# Varying a nanobody against a DNA ligase D phosphoesterase domain

Our target is a DNA ligase D 3'-phosphoesterase domain-containing protein, or possibly one domain of it: MDKYRFVVHEHNARRAGLHYDLRLEMDGVLKDWAFRKPLPLEPGVKRYGVQQEDHDLYWLDFEGEIEEGYGAGTMKIWDKGEYEVLERTPDKMVLMFHGSKLKGKYVMLRFKDGWLFFKV

Our starting binder is a nanobody of 120 residues: EVQLVESGGGLVQPGGSLTLSCAASGSSFSLYDMAWYRQAPGKKRELVAGIFSDGAKLFMDSVKGRFTISRDNAKNSVYLQMNSLRAEDTAVYYCAAHRKLPSGRFVAYWGQGTLVTVSS

Numbering runs sequentially along each chain, without an antibody scheme. Every structure here is predicted, and every effect on binding is computed rather than measured.

Let's look at the site. The target presents Tyr58 and Trp59 on a helix, with Phe62 and Ile66 nearby. Around these lie acidic stretches, from Glu53 to Asp56 and from Asp61 to Glu68. The binder's CDR2 and adjoining framework form backbone hydrogen bonds with target Glu63, Glu65 and Glu67, while CDR3 reaches target Val29, Tyr58 and the loop around His55.

Each variant is made from the best design so far, which we call the working design, and compared with it.

## 1. Phe52Leu

If the binder takes on Phe52Leu, its engagement with the target is predicted to be enhanced. This CDR2 phenylalanine rests against target Trp59, whereas leucine only grazes target Tyr58. A smaller hydrophobic group may fit more easily, though the contacts don't explain the gain. We carry Leu52 forward.

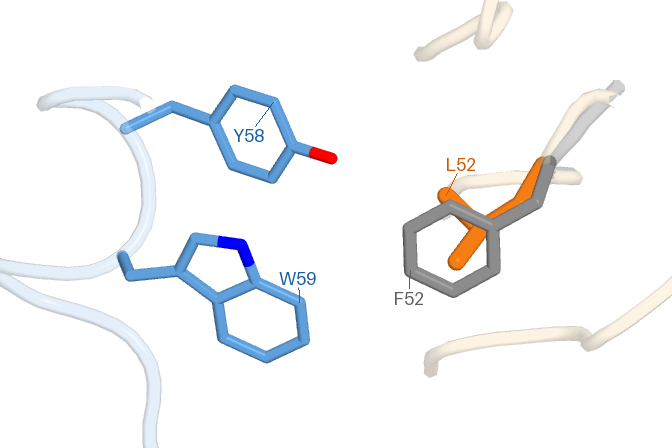
Phe52Leu, with the old side chain in gray, the new one in orange, and target Tyr58 and Trp59 in blue. In every panel, a dashed line is a polar contact in that particular model; the text follows the consensus of the predictions, so the two can differ.

## 2. Phe59Asn and His98Met

For predicted binding, Phe59Asn with His98Met is harmful. In CDR2, Asn59 keeps the backbone bond to target Glu65 but trades packing against Glu67 for a hydrogen bond. In CDR3, Met98 lies against target Tyr58, as histidine does. Losing either ring could be the cost, and we keep neither edit.

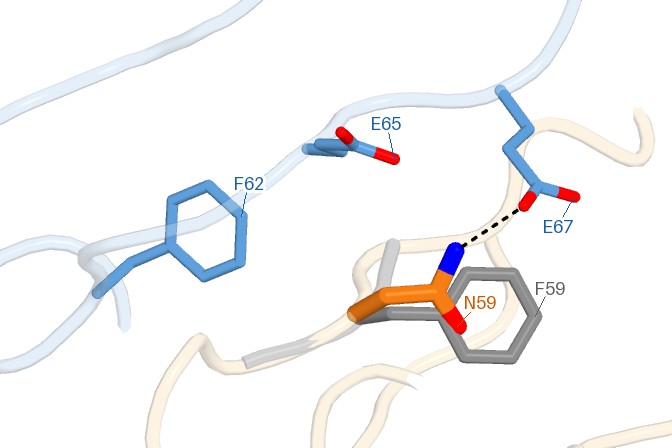
Phe59Asn beside target Phe62, Glu65 and Glu67.

## 3. Leu58Lys

Modelled binding under Leu58Lys is severely impaired. Binder Leu58, in CDR2, nestles against target Trp59, Phe62 and Ile66; with lysine, the binder cannot be placed reliably. The likely reason is the cost of burying a charge among hydrophobic side chains, even on so acidic a target. Leucine stays.

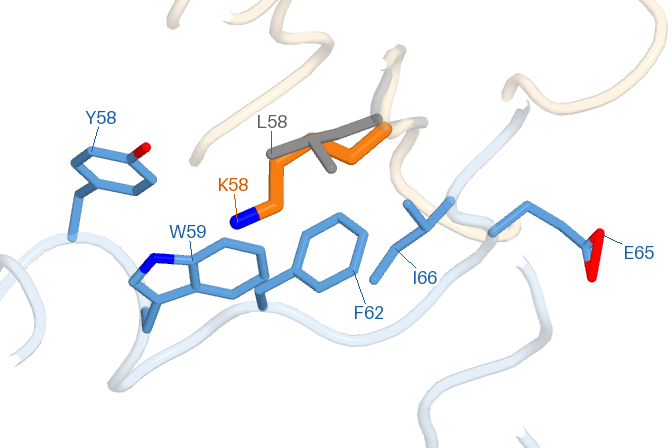
Leu58Lys laid onto the earlier pose, among target Trp59, Phe62 and Ile66.

## 4. Ala56Tyr

Should the binder carry Ala56Tyr, its affinity is expected to fall sharply. The CDR2 alanine skims target Glu67, Glu68 and Gly69. With tyrosine the binder sits differently, the new side chain meeting target Lys37 and Pro38 and hydrogen bonding to Arg47. Perhaps the ring is too bulky for the original arrangement. We keep alanine.

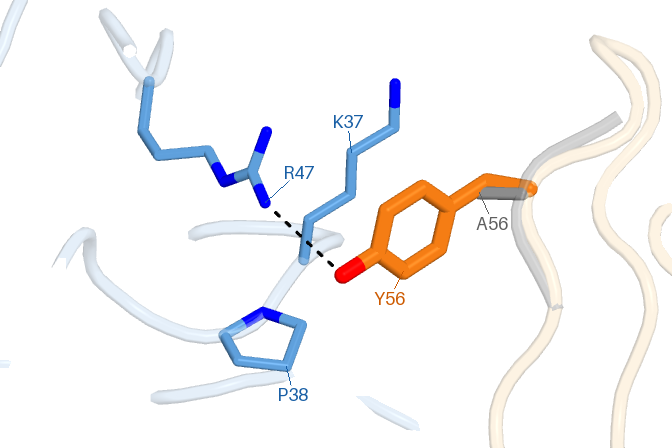
Ala56Tyr near target Lys37, Pro38 and Arg47, with the old binder laid onto the new pose.

## 5. Phe106Leu

Next is Phe106Leu, and predicted affinity worsens greatly. This CDR3 phenylalanine covers target Val29, Asp54, His55 and Asp56, and the leucine variant finds no dependable pose. Hydrophobicity alone seems insufficient here; the broad, flat ring probably matters. We retain it.

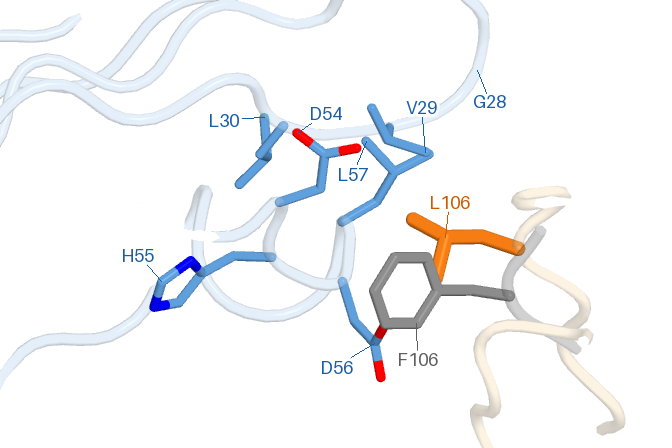
Phe106Leu with target Val29 and the loop around His55.

## 6. Asp33Leu and Lys100Glu

Against the working design, the variant with Asp33Leu and Lys100Glu is computed to bind far worse. Before the edits, CDR1 Asp33 hydrogen bonds to target Tyr58, and CDR3 Lys100 brushes target Asp54. Afterwards, the binder's placement is uncertain. Leucine cannot make that side-chain bond, and glutamate brings negative charge toward an acidic loop, so either could be responsible. Both are dropped.

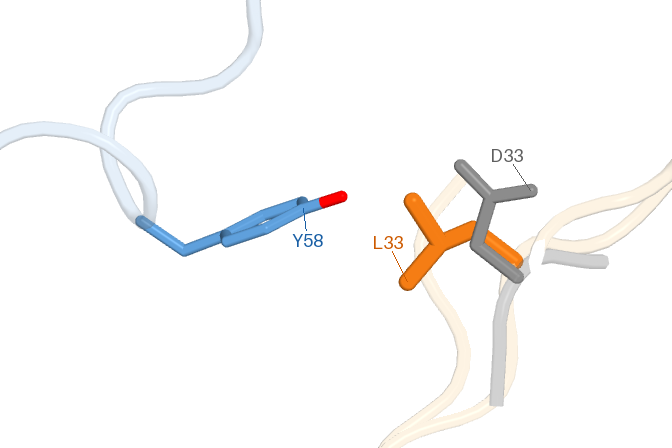
Asp33Leu next to target Tyr58.

## 7. Ala56Thr and Lys57Arg

If the binder takes on Ala56Thr and Lys57Arg, we expect its engagement to be enhanced. In CDR2, Thr56 touches target Glu67 through Gly69 as lightly as alanine does, and just reaches Ile66. Arg57 keeps the backbone bond to target Glu67 and adds salt bridges to Glu67 and Glu68, while binder Lys64 stops packing against target Glu65.

Arginine's broad charged group plausibly suits neighboring carboxylates, but we cannot credit either edit alone. Both join the working design.

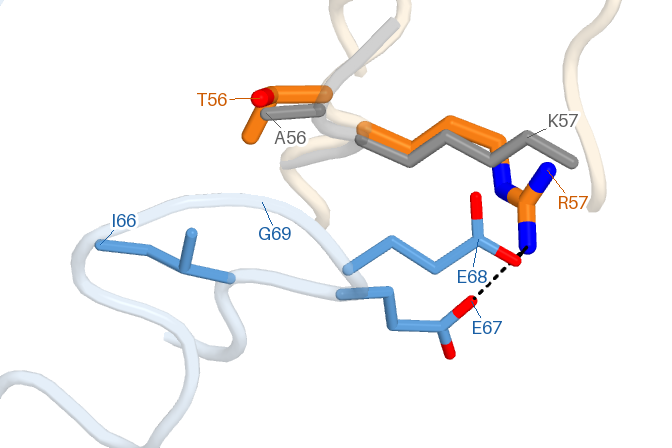
Ala56Thr and Lys57Arg along target Ile66 through Gly69.

## 8. Phe59Asn and Phe106Thr

For modelled binding, Phe59Asn with Phe106Thr is very harmful. One binder ring normally leans on target Glu67, the other on target Val29 and Asp54 through Asp56. With small polar replacements, no convincing complex emerges. Variant 5 suggests that losing Phe106 could suffice, though Asn59 may contribute. We keep both rings.

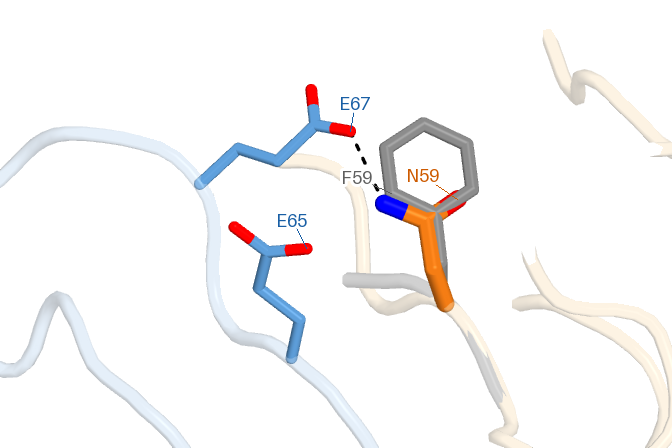
Phe59Asn beside target Glu65 and Glu67.

## 9. His98Val and Phe106Leu

Predicted binding under His98Val and Phe106Leu is greatly impaired. These CDR3 edits remove the rings facing target Tyr58 and the His55 loop, and the pose becomes unreliable. Since Phe106Leu is so damaging alone, we learn little about valine. Neither is kept.

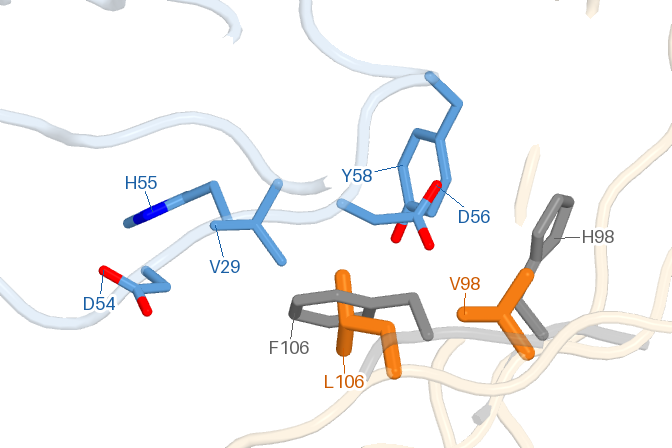
His98Val and Phe106Leu with target Val29, Asp54 through Asp56, and Tyr58.

## 10. Thr56Asn and Gly104Ile

Should the binder carry Thr56Asn and Gly104Ile, its computed affinity falls steeply. Both original residues make only glancing contact: CDR2 Thr56 with target Ile66 through Gly69, and CDR3 Gly104 with target Val29. Yet the variant has no trustworthy pose. Isoleucine might crowd the interface or disturb a turn that needs glycine, but the contacts don't settle it. We discard the pair.

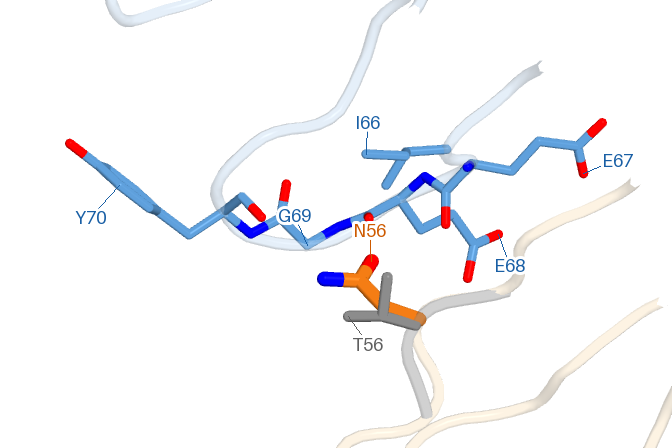
Thr56Asn laid onto the earlier pose, beside target Ile66 through Tyr70.

## 11. Arg57Asn and Phe59Asn

Now take Arg57Asn with Phe59Asn: predicted affinity worsens greatly. CDR2 keeps its backbone bonds to target Glu65 and Glu67. Both asparagines pack against Glu67, Asn59 hydrogen bonds to it, and binder Asp61 gains contact with target Glu63 and Gly64. Gone, however, are the arginine's salt bridges and the aromatic ring, and the new contacts apparently cannot compensate. The working design stands.

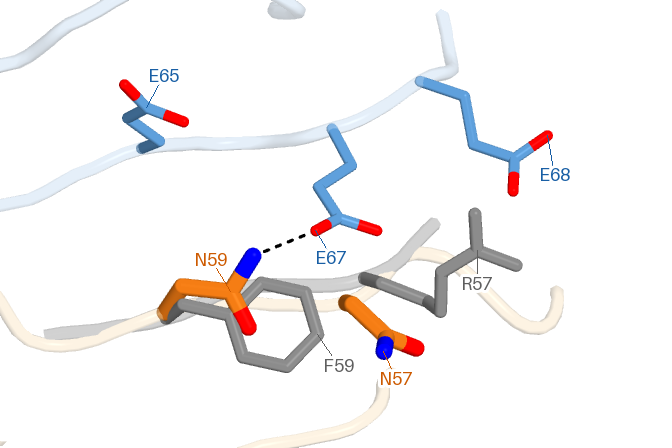
Arg57Asn and Phe59Asn facing target Glu65, Glu67 and Glu68.

## 12. His98Ile

Compared with the working design, the His98Ile variant is predicted to bind far worse. The CDR3 histidine sits against target Tyr58, and this edit alone leaves the binder without a credible placement. A branched aliphatic group may be a poor substitute for a flat, polar ring. Histidine stays.

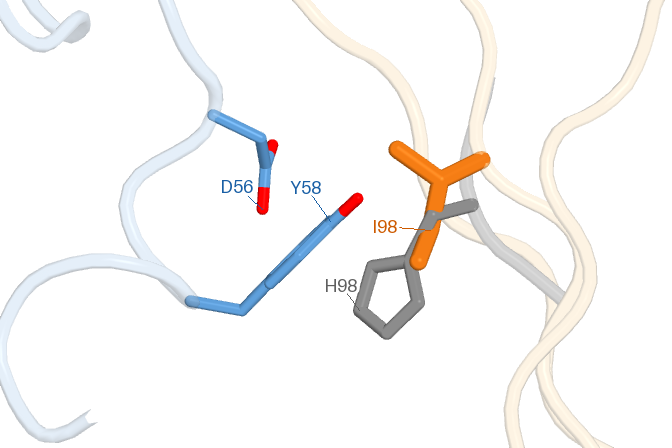
His98Ile near target Asp56 and Tyr58.

## 13. Arg57Lys and Leu58Met

If the binder takes on Arg57Lys and Leu58Met, its engagement is expected to be roughly preserved. In CDR2, Lys57 holds the backbone bond to target Glu67 and the salt bridge to Glu68, but loses the bridge to Glu67. Met58 still meets target Trp59 and Phe62, though no longer Ile66. Conserving charge at one position and hydrophobicity at the other seems adequate. With no clear gain, we adopt neither.

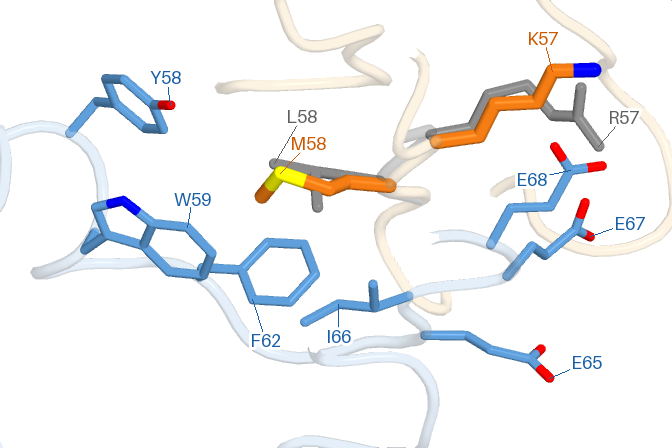
Arg57Lys and Leu58Met with target Trp59, Phe62 and Ile66 through Glu68.

## 14. Leu52Thr and Arg57Lys

For computed binding, Leu52Thr with Arg57Lys is very harmful. Binder Leu52 lightly touches target Tyr58, while threonine makes no consistent contact. Lys57 retains the backbone bond to target Glu67 but neither salt bridge, and binder Lys64 regains packing against target Glu65. Lysine is tolerated in variant 13, so suspicion falls on the smaller, more polar threonine, although it is never tested alone. We leave both behind.

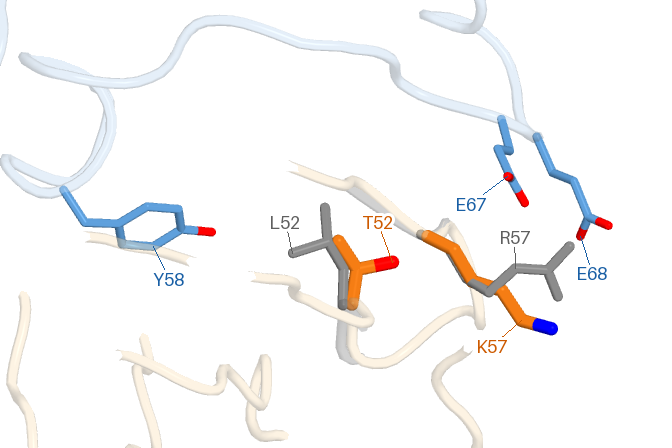
Leu52Thr and Arg57Lys with target Tyr58, Glu67 and Glu68.

## 15. Phe106Pro

Modelled binding under Phe106Pro is severely impaired. The ring spanning target Val29 and Asp54 through Asp56 disappears, and so does any well-defined pose. Proline may also distort CDR3, but the missing aromatic surface would explain the leucine, threonine and proline variants alike. Phenylalanine remains.

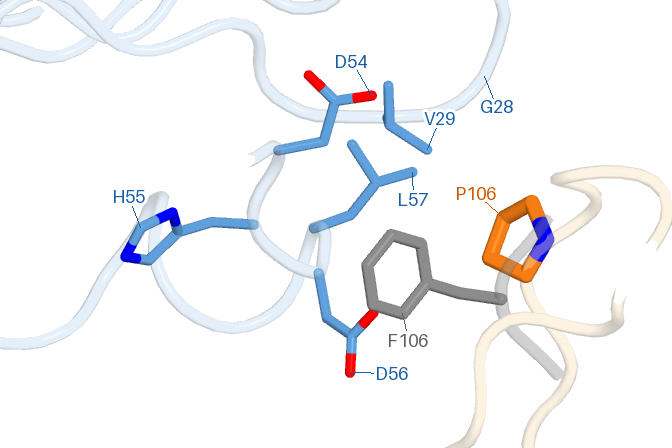
Phe106Pro beside target Val29 and Asp54 through Leu57.

## 16. Leu58Ile and Arg105Leu

Should the binder carry Leu58Ile and Arg105Leu, its affinity is predicted to rise. In CDR2, Ile58 meets the same target residues as leucine: Trp59, Phe62 and Ile66. In CDR3, Arg105 has no stable target partner, whereas Leu105 just reaches target Asp27 and Val29. The gain could reflect a snugger isoleucine, a little hydrophobic contact from leucine, or both. We carry both forward.

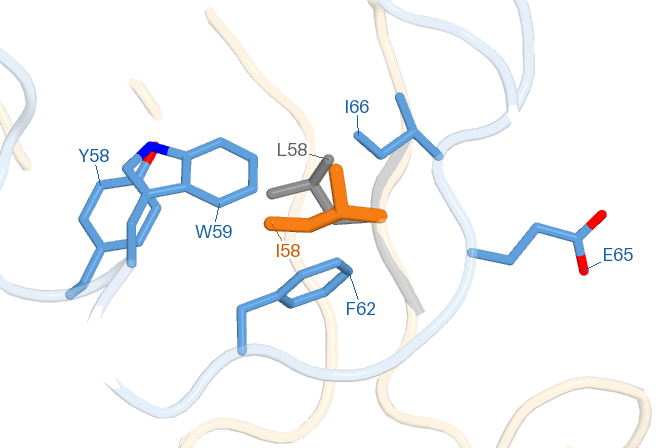
Leu58Ile among target Tyr58, Trp59, Phe62, Glu65 and Ile66.

## What this target wants

The best design overall combines Phe52Leu, Ala56Thr, Lys57Arg, Leu58Ile and Arg105Leu. It is predicted to bind far better than the start, with a confidently modelled interface.

Here is its sequence: EVQLVESGGGLVQPGGSLTLSCAASGSSFSLYDMAWYRQAPGKKRELVAGILSDGTRIFMDSVKGRFTISRDNAKNSVYLQMNSLRAEDTAVYYCAAHRKLPSGLFVAYWGQGTLVTVSS

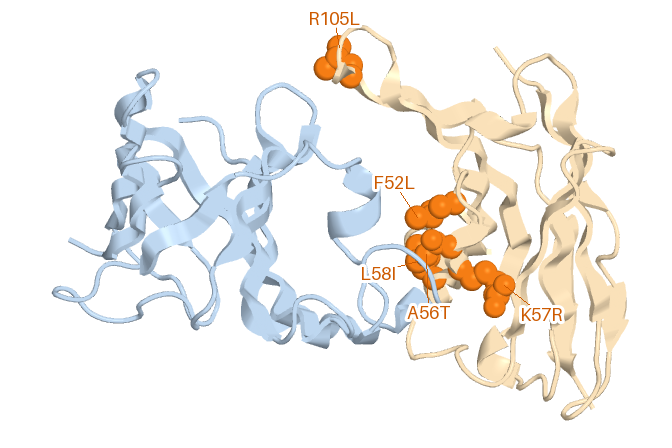
The final complex, with the target pale blue, the binder pale orange and side chains that differ from the start as orange spheres.

The predictions favor a binder whose backbone at positions 57, 59 and 61 pairs with target Glu67, Glu65 and Glu63. Along that stretch, they favor a positive side chain at 57, a hydrophobic one at 58 for target Trp59, Phe62 and Ile66, and probably phenylalanine at 59, which is only ever edited alongside another position. Nearby, they prefer leucine at binder position 52 and something small at 56.

In CDR3, they favor two rings: Phe106 over target Val29 and the His55 loop, and His98 against target Tyr58. In the final model, binder His98 also hydrogen bonds to target Asp56, binder Asp33 hydrogen bonds to target Tyr58, and binder Lys100 forms a salt bridge with target Glu53.

The clearest things to avoid in the binder are lysine at 58, a bulky ring at 56, and the loss of either CDR3 ring. Paired edits also counsel caution about replacing Asp33, Lys100 or Gly104. On this acidic target, the predictions favor positive charge where it faces carboxylates and hydrophobic side chains where they face the aromatic patch.